A minibinder for the DUF2007 domain-containing protein of Hirschia baltica

Our starting design is a helical minibinder of 92 residues, which rests its third and fourth helices against a helical face of the target, the DUF2007 domain-containing protein from Hirschia baltica. Every structure and binding effect here is computed; none is measured.

Target sequence: MIEILRTNDPVKLSYAMTLLTEAGCDPFQADQFTSSIEGSIGAIPRRILVPDDRVDAARLALKVLEENE

Starting design: PSLREEIVELLKELEEVAKENFPELAEAAREVRRKFENMPDHESKKIQVKLLFKLGFRLFMAIKTVKDEELYEKLRSIHRRLVLSMIRILAQ

Here is the predicted structure of the unmutated complex.
Amino acid sequence: MIEILRTNDPVKLSYAMTLLTEAGCDPFQADQFTSSIEGSIGAIPRRILVPDDRVDAARLALKVLEENE
Amino acid sequence: PSLREEIVELLKELEEVAKENFPELAEAAREVRRKFENMPDHESKKIQVKLLFKLGFRLFMAIKTVKDEELYEKLRSIHRRLVLSMIRILAQ
């Protein structure tokens, strides 16, 4: 699994997961501390990982998101 | 059919599906469709993707509010095809 996005913006994170899913990239959100820590979400950026063989497709899909910021 | 023709047809579908519950989204889809119908064949990839992205994000936000299963599935299908169209433009 390769990290392709890291952000603490929950809207950007949610839409990136949607774009990658629709593009067939099988994204995985790495939520290392969300289950036990109140109020700490903004302190630790969330990461999206994709399988190694999906990285090129994932970067192309995320170009849609990043070029329109 | 060309990618542009596929996009125009997809936007017509969005106009029709959204017109009752999301009239502002349907109007935005109509405006983008007219732009795609009228733009030069060699129009900038950035301009094309920008138009579709703005519409796609509004569609994504509208989908979050939908409770009707049939409407939800139709809009989700349109959003997926819109995303794939943007990727195809960038891959040219």

From helix 3, the binder's Phe53, Phe57 and Phe60 gather around the target's Tyr15. From helix 4, His79 hydrogen-bonds to the target's Tyr15 and Glu22, while Val83, Met86, Ile87 and Leu90 cover a hydrophobic patch that includes the target's Leu19, Leu60 and Val64. Every swap is made in the binder, on the best design so far, which we call the parent sequence.

We begin with phenylalanine 57 to tryptophan, phenylalanine 60 to lysine, arginine 80 to lysine and leucine 90 to isoleucine. The phenylalanines cover the target's Val11, Tyr15 and Thr18, Arg80 meets its Glu22, and Leu90 its Lys63 and Val64. Does this design gain or lose predicted affinity?

Prediction: It loses a great deal. No reliable bound arrangement emerges. Putting a charge in place of a ring beside the target's Tyr15 may be costly, but the swaps cannot be separated.

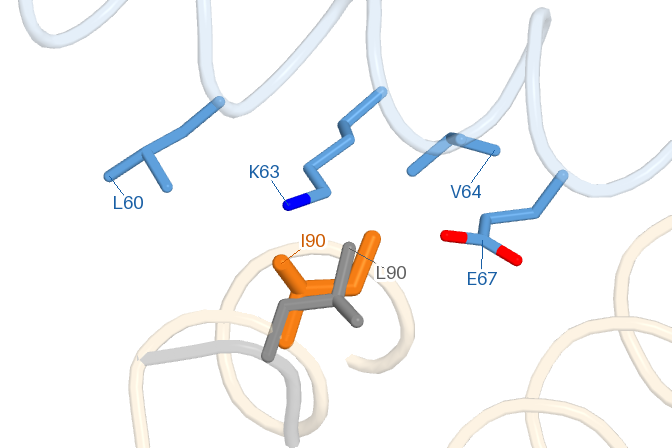
Leucine 90 to isoleucine near the target's Lys63 and Val64, with the old side chain gray, the new one orange and target residues blue. The close-ups each come from a single predicted structure, whose polar contacts are dashed; the description keeps to bonds found in a majority of the models.

Take arginine 80 to glutamine, on helix 4, where the arginine lies against the target's Glu22. Which word fits the predicted binding, stronger or weaker?

Prediction: Stronger. Gln80 keeps that contact and adds a hydrogen bond to the backbone of the target's Glu22, which plausibly explains the gain. This design becomes the parent sequence.

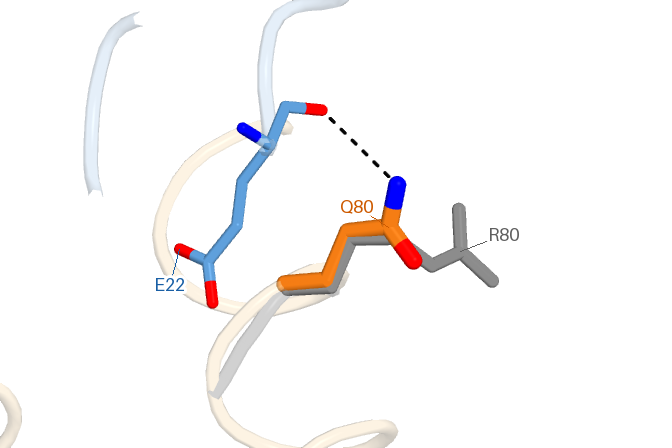
Arginine 80 to glutamine beside the target's Glu22.

The binder's Met86, on helix 4, rests on the target's Val64. Is methionine 86 to leucine likely to strengthen binding?

Prediction: No, it probably weakens it greatly. Leu86 still touches the target's Val64, so the contacts do not explain the loss. Perhaps a branched side chain fits less easily here than flexible methionine.

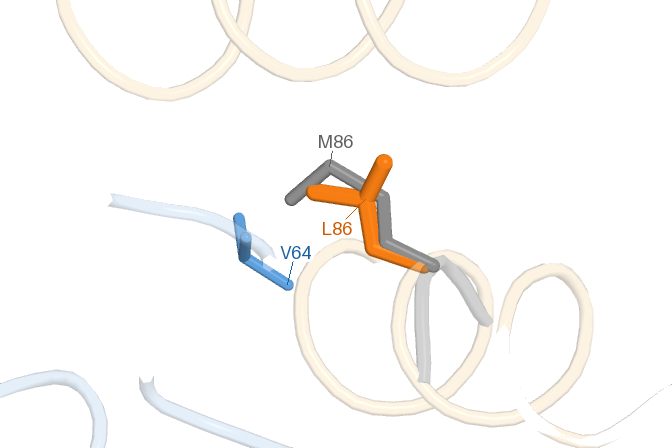
Methionine 86 to leucine beside the target's Val64.

Now combine phenylalanine 53 to arginine, arginine 76 to phenylalanine, isoleucine 87 to valine and alanine 91 to glutamine. Phe53 sits among the target's Tyr15, Val64, Leu65 and Asn68, and Ile87 against its Leu60 and Ala61; the other two only graze the target. Should we expect a poorer binder than the parent sequence?

Prediction: Yes, a far poorer one. The binder cannot be placed with confidence. A charge in the largely hydrophobic site of Phe53 is one suspect, though any of the swaps could contribute.

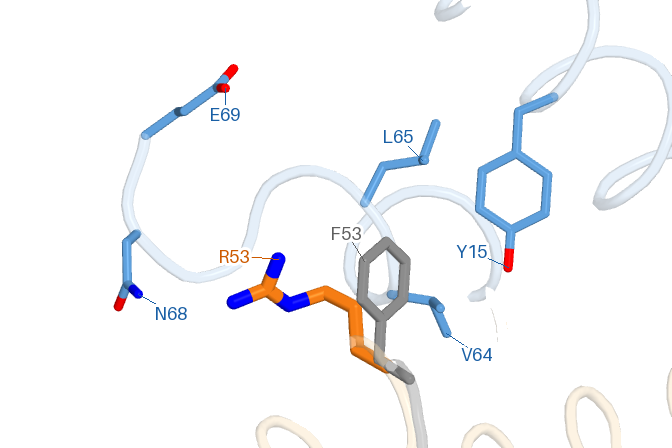
Phenylalanine 53 to arginine among the target's Tyr15, Val64, Leu65 and Asn68.

The binder's Val83, on helix 4, touches the target's Leu19. Would you expect valine 83 to tyrosine to keep, gain or lose binding?

Prediction: Likely to lose binding, and heavily. Tyr83 reaches the target's Leu19, Ala61 and Val64 and hydrogen-bonds to the Ala61 backbone. However, the binder's Ile87 loses the target's Ala61, and Leu90 loses the target's Lys63 and Val64. The large ring seems to win its contacts by displacing its neighbours.

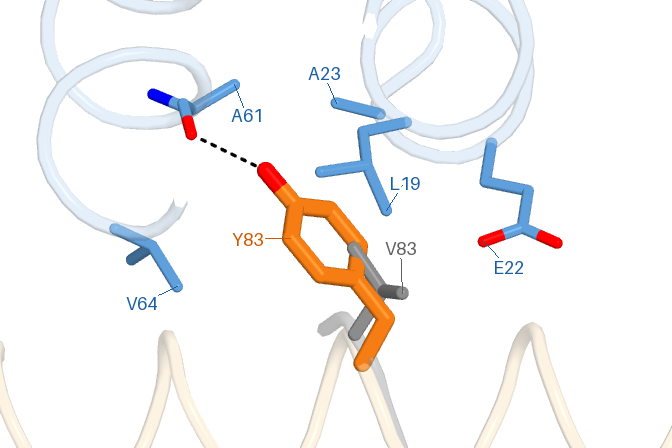
Valine 83 to tyrosine with the target's Leu19, Ala61 and Val64.

Consider phenylalanine 53 to methionine, replacing the helix 3 ring that touches the target's Tyr15, Val64, Leu65 and Asn68. Tell me, does predicted affinity rise or fall?

Prediction: It falls. Met53 keeps the same partners, and the binder's Val49 and Phe60 even pick up the target's Glu67 and Ser14, respectively. The contacts offer no explanation, though a flexible side chain may pay more to be held still.

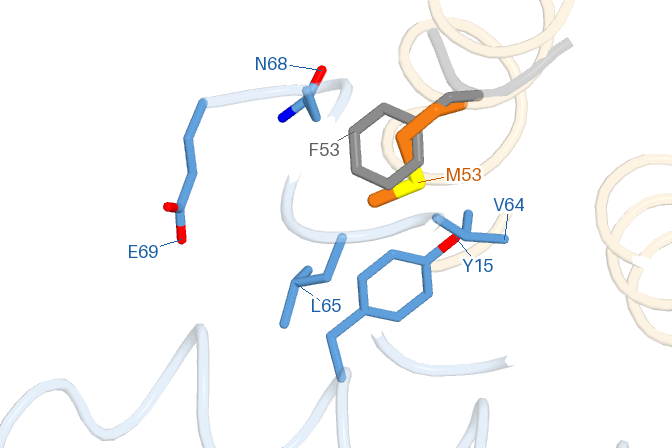
Phenylalanine 53 to methionine among the target's Tyr15, Val64, Leu65 and Asn68.

On helix 4, the binder's Ile87 lies against the target's Leu60 and Ala61. With isoleucine 87 to tryptophan, is modelled binding stronger or weaker?

Prediction: Much weaker. There is no trustworthy complex to inspect, but tryptophan is probably too bulky for a spot so close to the target's helix.

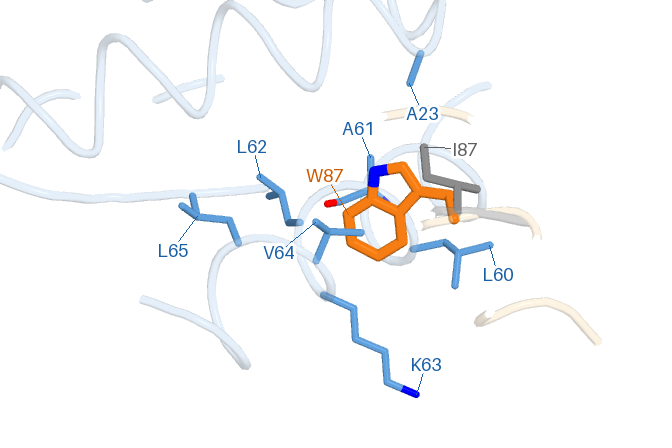
Isoleucine 87 to tryptophan, laid onto the earlier design's pose, near the target's Leu60, Ala61 and Val64.

The binder's Leu84, also on helix 4, only brushes the target's Glu22 and Ala23. Is leucine 84 to histidine likely to strengthen binding?

Prediction: No, it probably weakens it sharply. His84 gains a hydrogen bond to the backbone of the target's Glu22, so contacts alone would mislead us. That bond may not repay the cost of drawing a polar ring out of water.

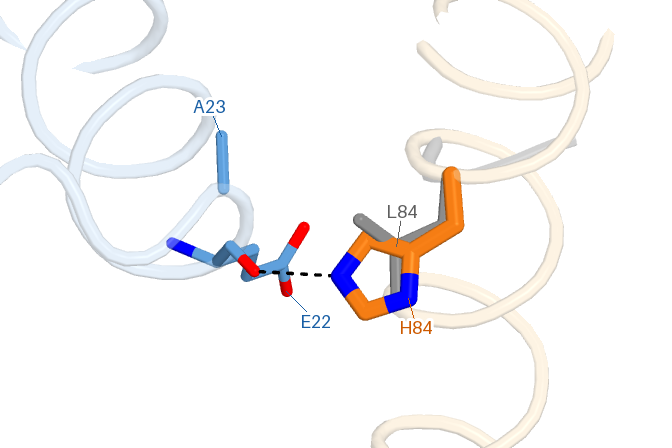
Leucine 84 to histidine beside the target's Glu22 and Ala23.

Next come valine 49 to tyrosine, phenylalanine 60 to tyrosine, leucine 84 to isoleucine and isoleucine 87 to leucine. Val49 and Leu84 lie at the fringe of the interface, while Phe60 covers the target's Tyr15 and Thr18, and Ile87 its Leu60 and Ala61. Is this design predicted to be a poorer binder than the parent sequence?

Prediction: Yes, far poorer. Its position on the target is uncertain, and no single swap can be blamed. Most of these swaps look mild, but together they may disturb a close fit.

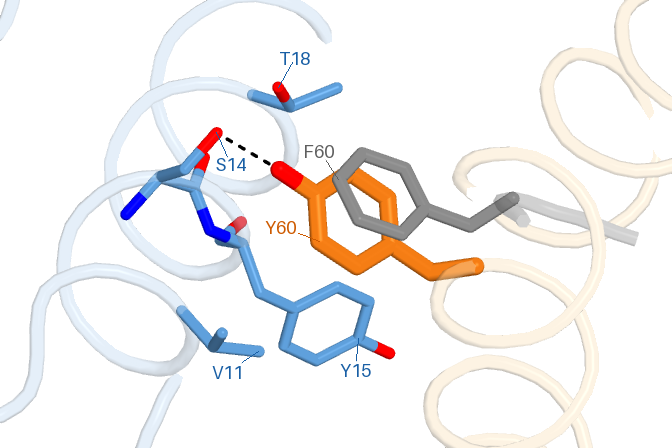
Phenylalanine 60 to tyrosine with the target's Val11, Ser14, Tyr15 and Thr18.

Try lysine 50 to tyrosine, phenylalanine 60 to methionine, histidine 79 to methionine and leucine 90 to phenylalanine. Lys50 skims the target's Asn68, Phe60 covers its Tyr15 and Thr18, His79 bonds to its Tyr15 and Glu22, and Leu90 meets its Lys63 and Val64. Do you expect binding to be kept, gained or lost?

Prediction: Likely lost, by a wide margin. New contacts appear, including a backbone hydrogen bond from Tyr50 to the target's Asn68 and packing of Phe90 against its Glu67. Yet Met79 makes neither of the histidine's hydrogen bonds, and the binder's Gln80 loses its own. Those losses may outweigh the gains, though no swap is isolated.

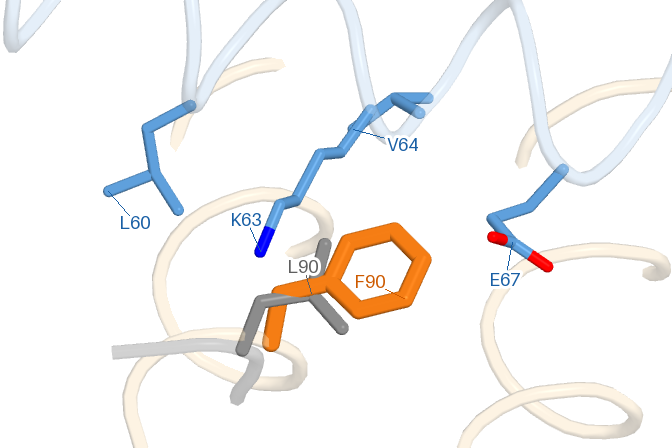
Leucine 90 to phenylalanine with the target's Leu60, Lys63, Val64 and Glu67.

Return to the binder's Val83, seated on the target's Leu19. Does valine 83 to asparagine gain or lose predicted affinity?

Prediction: It loses a great deal. Asn83 stays on Leu19 and hydrogen-bonds to the target's Tyr15 and Glu22, but the binder's His79 lets go of Glu22, and Phe60 leaves the target's Thr18. The amide appears to compete with the histidine. With tyrosine also faring badly, this position seems to suit a small, nonpolar side chain.

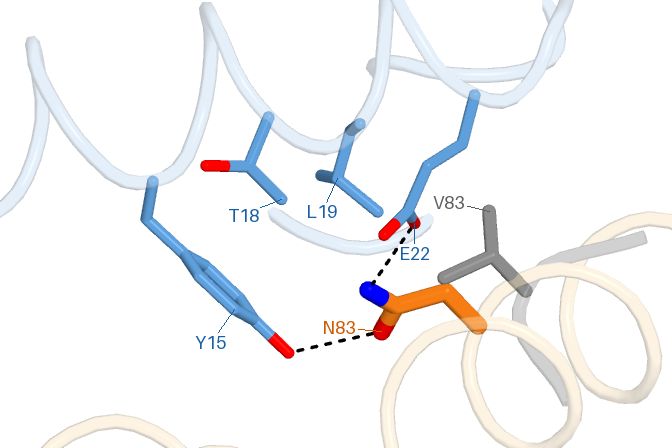
Valine 83 to asparagine with the target's Tyr15, Thr18, Leu19 and Glu22.

The binder's Val8, on helix 1, has no lasting contact with the target. For valine 8 to isoleucine, is predicted binding stronger or weaker?

Prediction: Neither; about equal. Ile8 also stays clear of the target, and the fold presumably tolerates the extra carbon. The parent sequence stands, with Gln80 still its only change.

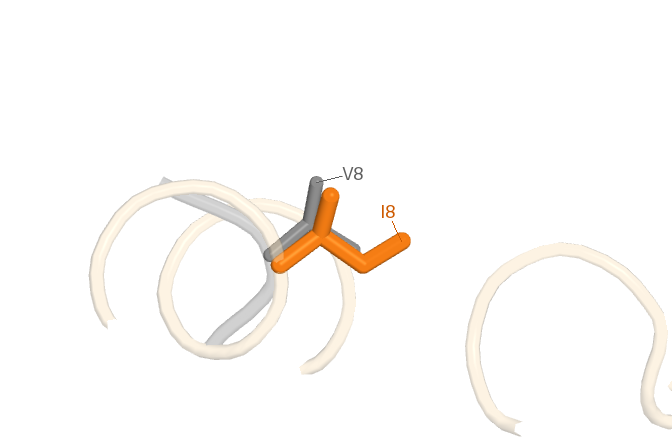
Valine 8 to isoleucine, with no target residue near enough to draw.

Back on helix 3, Phe53 meets the target's Tyr15, Val64, Leu65 and Asn68. Is phenylalanine 53 to isoleucine likely to strengthen binding?

Prediction: Yes, likely. Ile53 trades the target's Leu65 for Glu67 and keeps the rest. The binder's Lys46 and Val49 also reach Glu67, and its Gly56 backbone hydrogen-bonds to the target's Tyr15. Smaller than phenylalanine and stiffer than methionine, isoleucine may let the helix settle more snugly. This design becomes the parent sequence.

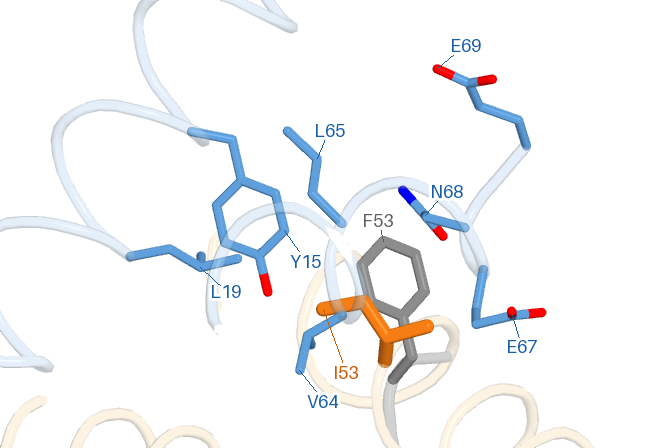
Phenylalanine 53 to isoleucine among the target's Tyr15, Val64, Glu67 and Asn68.

Now take lysine 46 to histidine, lysine 50 to tryptophan, isoleucine 53 to phenylalanine and alanine 91 to tyrosine. Lys46 touches the target's Glu67, and Ile53 its Tyr15, Val64, Glu67 and Asn68; Lys50 and Ala91 scarcely reach it. Should we expect a poorer binder than the parent sequence?

Prediction: Yes, much poorer. No dependable complex is found. Restoring phenylalanine presumably gives back the earlier gain, and the other new rings may crowd the edges of the interface.

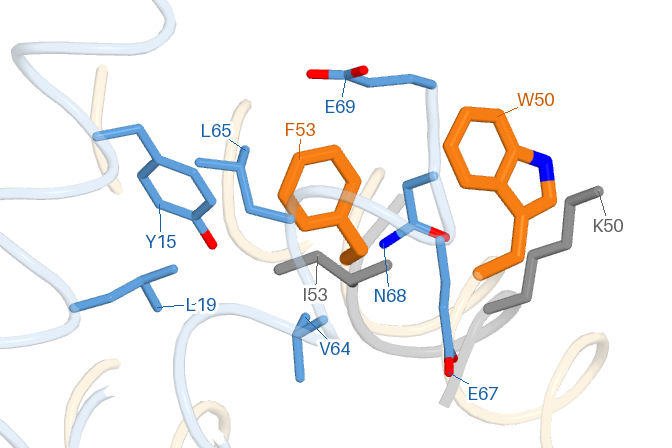
Isoleucine 53 to phenylalanine and lysine 50 to tryptophan near the target's Tyr15, Val64, Glu67 and Asn68.

The binder's Ser77 lies on helix 4 without any persistent target contact. Would you expect serine 77 to aspartate to keep, gain or lose binding?

Prediction: Likely to lose binding, and markedly. Asp77 makes no regular contact either, so the contacts leave this unexplained. Aspartate is a poor helix former, and its charge might also be unwelcome on a helix that passes the target's Glu22.

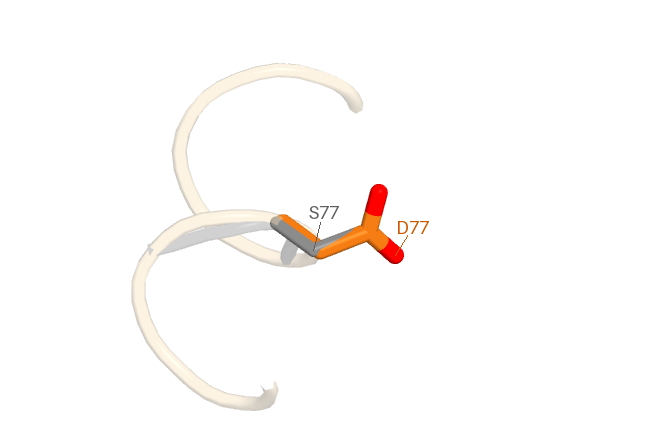
Serine 77 to aspartate, with no target residue near enough to draw.

Consider leucine 10 to isoleucine and lysine 19 to arginine on helix 1, with glutamate 73 to glutamine and glutamine 80 to lysine on helix 4. Only Gln80 consistently touches the target, at Glu22. Tell me, is predicted affinity gained or lost?

Prediction: It is gained. Lys80 lies against the target's Glu22, and the others remain off the interface. Adding a positive charge and removing a negative one may suit that glutamate, although arginine at 80 does less well than glutamine, so charge cannot be the whole story. No single swap earns the credit, and all four enter the parent sequence.

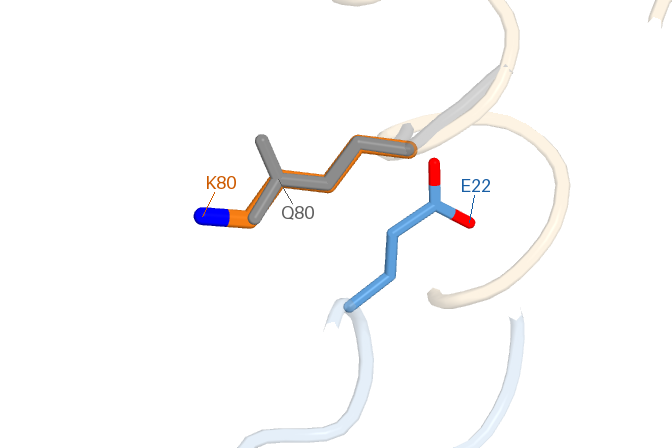
Glutamine 80 to lysine beside the target's Glu22.

With the binder's Lys80 resting on the target's Glu22, take lysine 80 to proline. Which word fits the predicted binding, stronger or weaker?

Prediction: Far weaker. The binder has no convincing placement, and the swap is dropped. Proline lacks the backbone hydrogen that a helix needs, so it probably distorts helix 4 right beside His79.

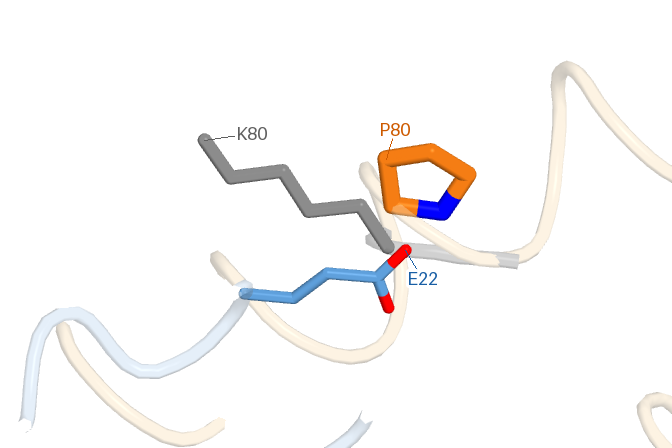
Lysine 80 to proline beside the target's Glu22.

The best design overall therefore differs from the start by carrying Ile10, Arg19, Ile53, Gln73 and Lys80. It is predicted to bind far better, and its interface is modelled with confidence.

Final design: PSLREEIVEILKELEEVARENFPELAEAAREVRRKFENMPDHESKKIQVKLLIKLGFRLFMAIKTVKDEELYQKLRSIHKRLVLSMIRILAQ

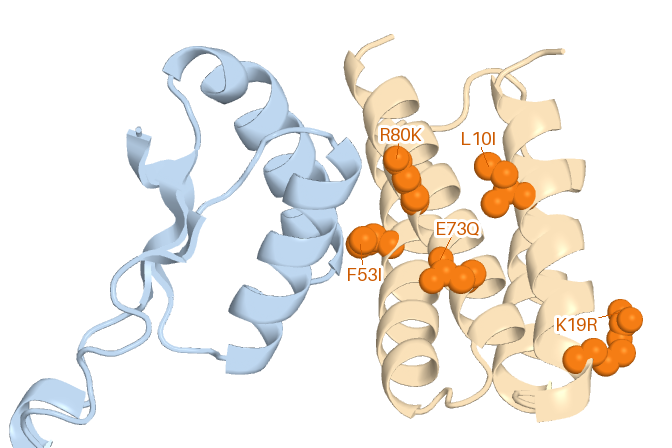
The whole final complex, with the target pale blue, the binder pale orange and side chains that differ from the start as orange spheres.

So what does this target want from a binder? Around the target's Tyr15, the predictions favor a hydrophobic face on helix 3, with isoleucine at 53 in preference to phenylalanine or methionine. The best design also retains Phe57, Phe60 and the hydrogen bonds from His79 to the target's Tyr15 and Glu22, though none of these residues is tested alone. Beside that glutamate, binder position 80 does well with glutamine or, alongside other swaps, lysine.

Across the target's Leu19, Leu60, Ala61 and Val64, the predictions favor closely fitted nonpolar side chains on the binder: small valine at 83, methionine at 86 and isoleucine at 87, with leucine retained at 90. They disfavor large rings at 83 and 87, asparagine at 83, histidine at 84, leucine at 86, aspartate at 77 and proline at 80. They also warn against adding a hydrogen bond at the expense of contacts that neighbouring residues already make.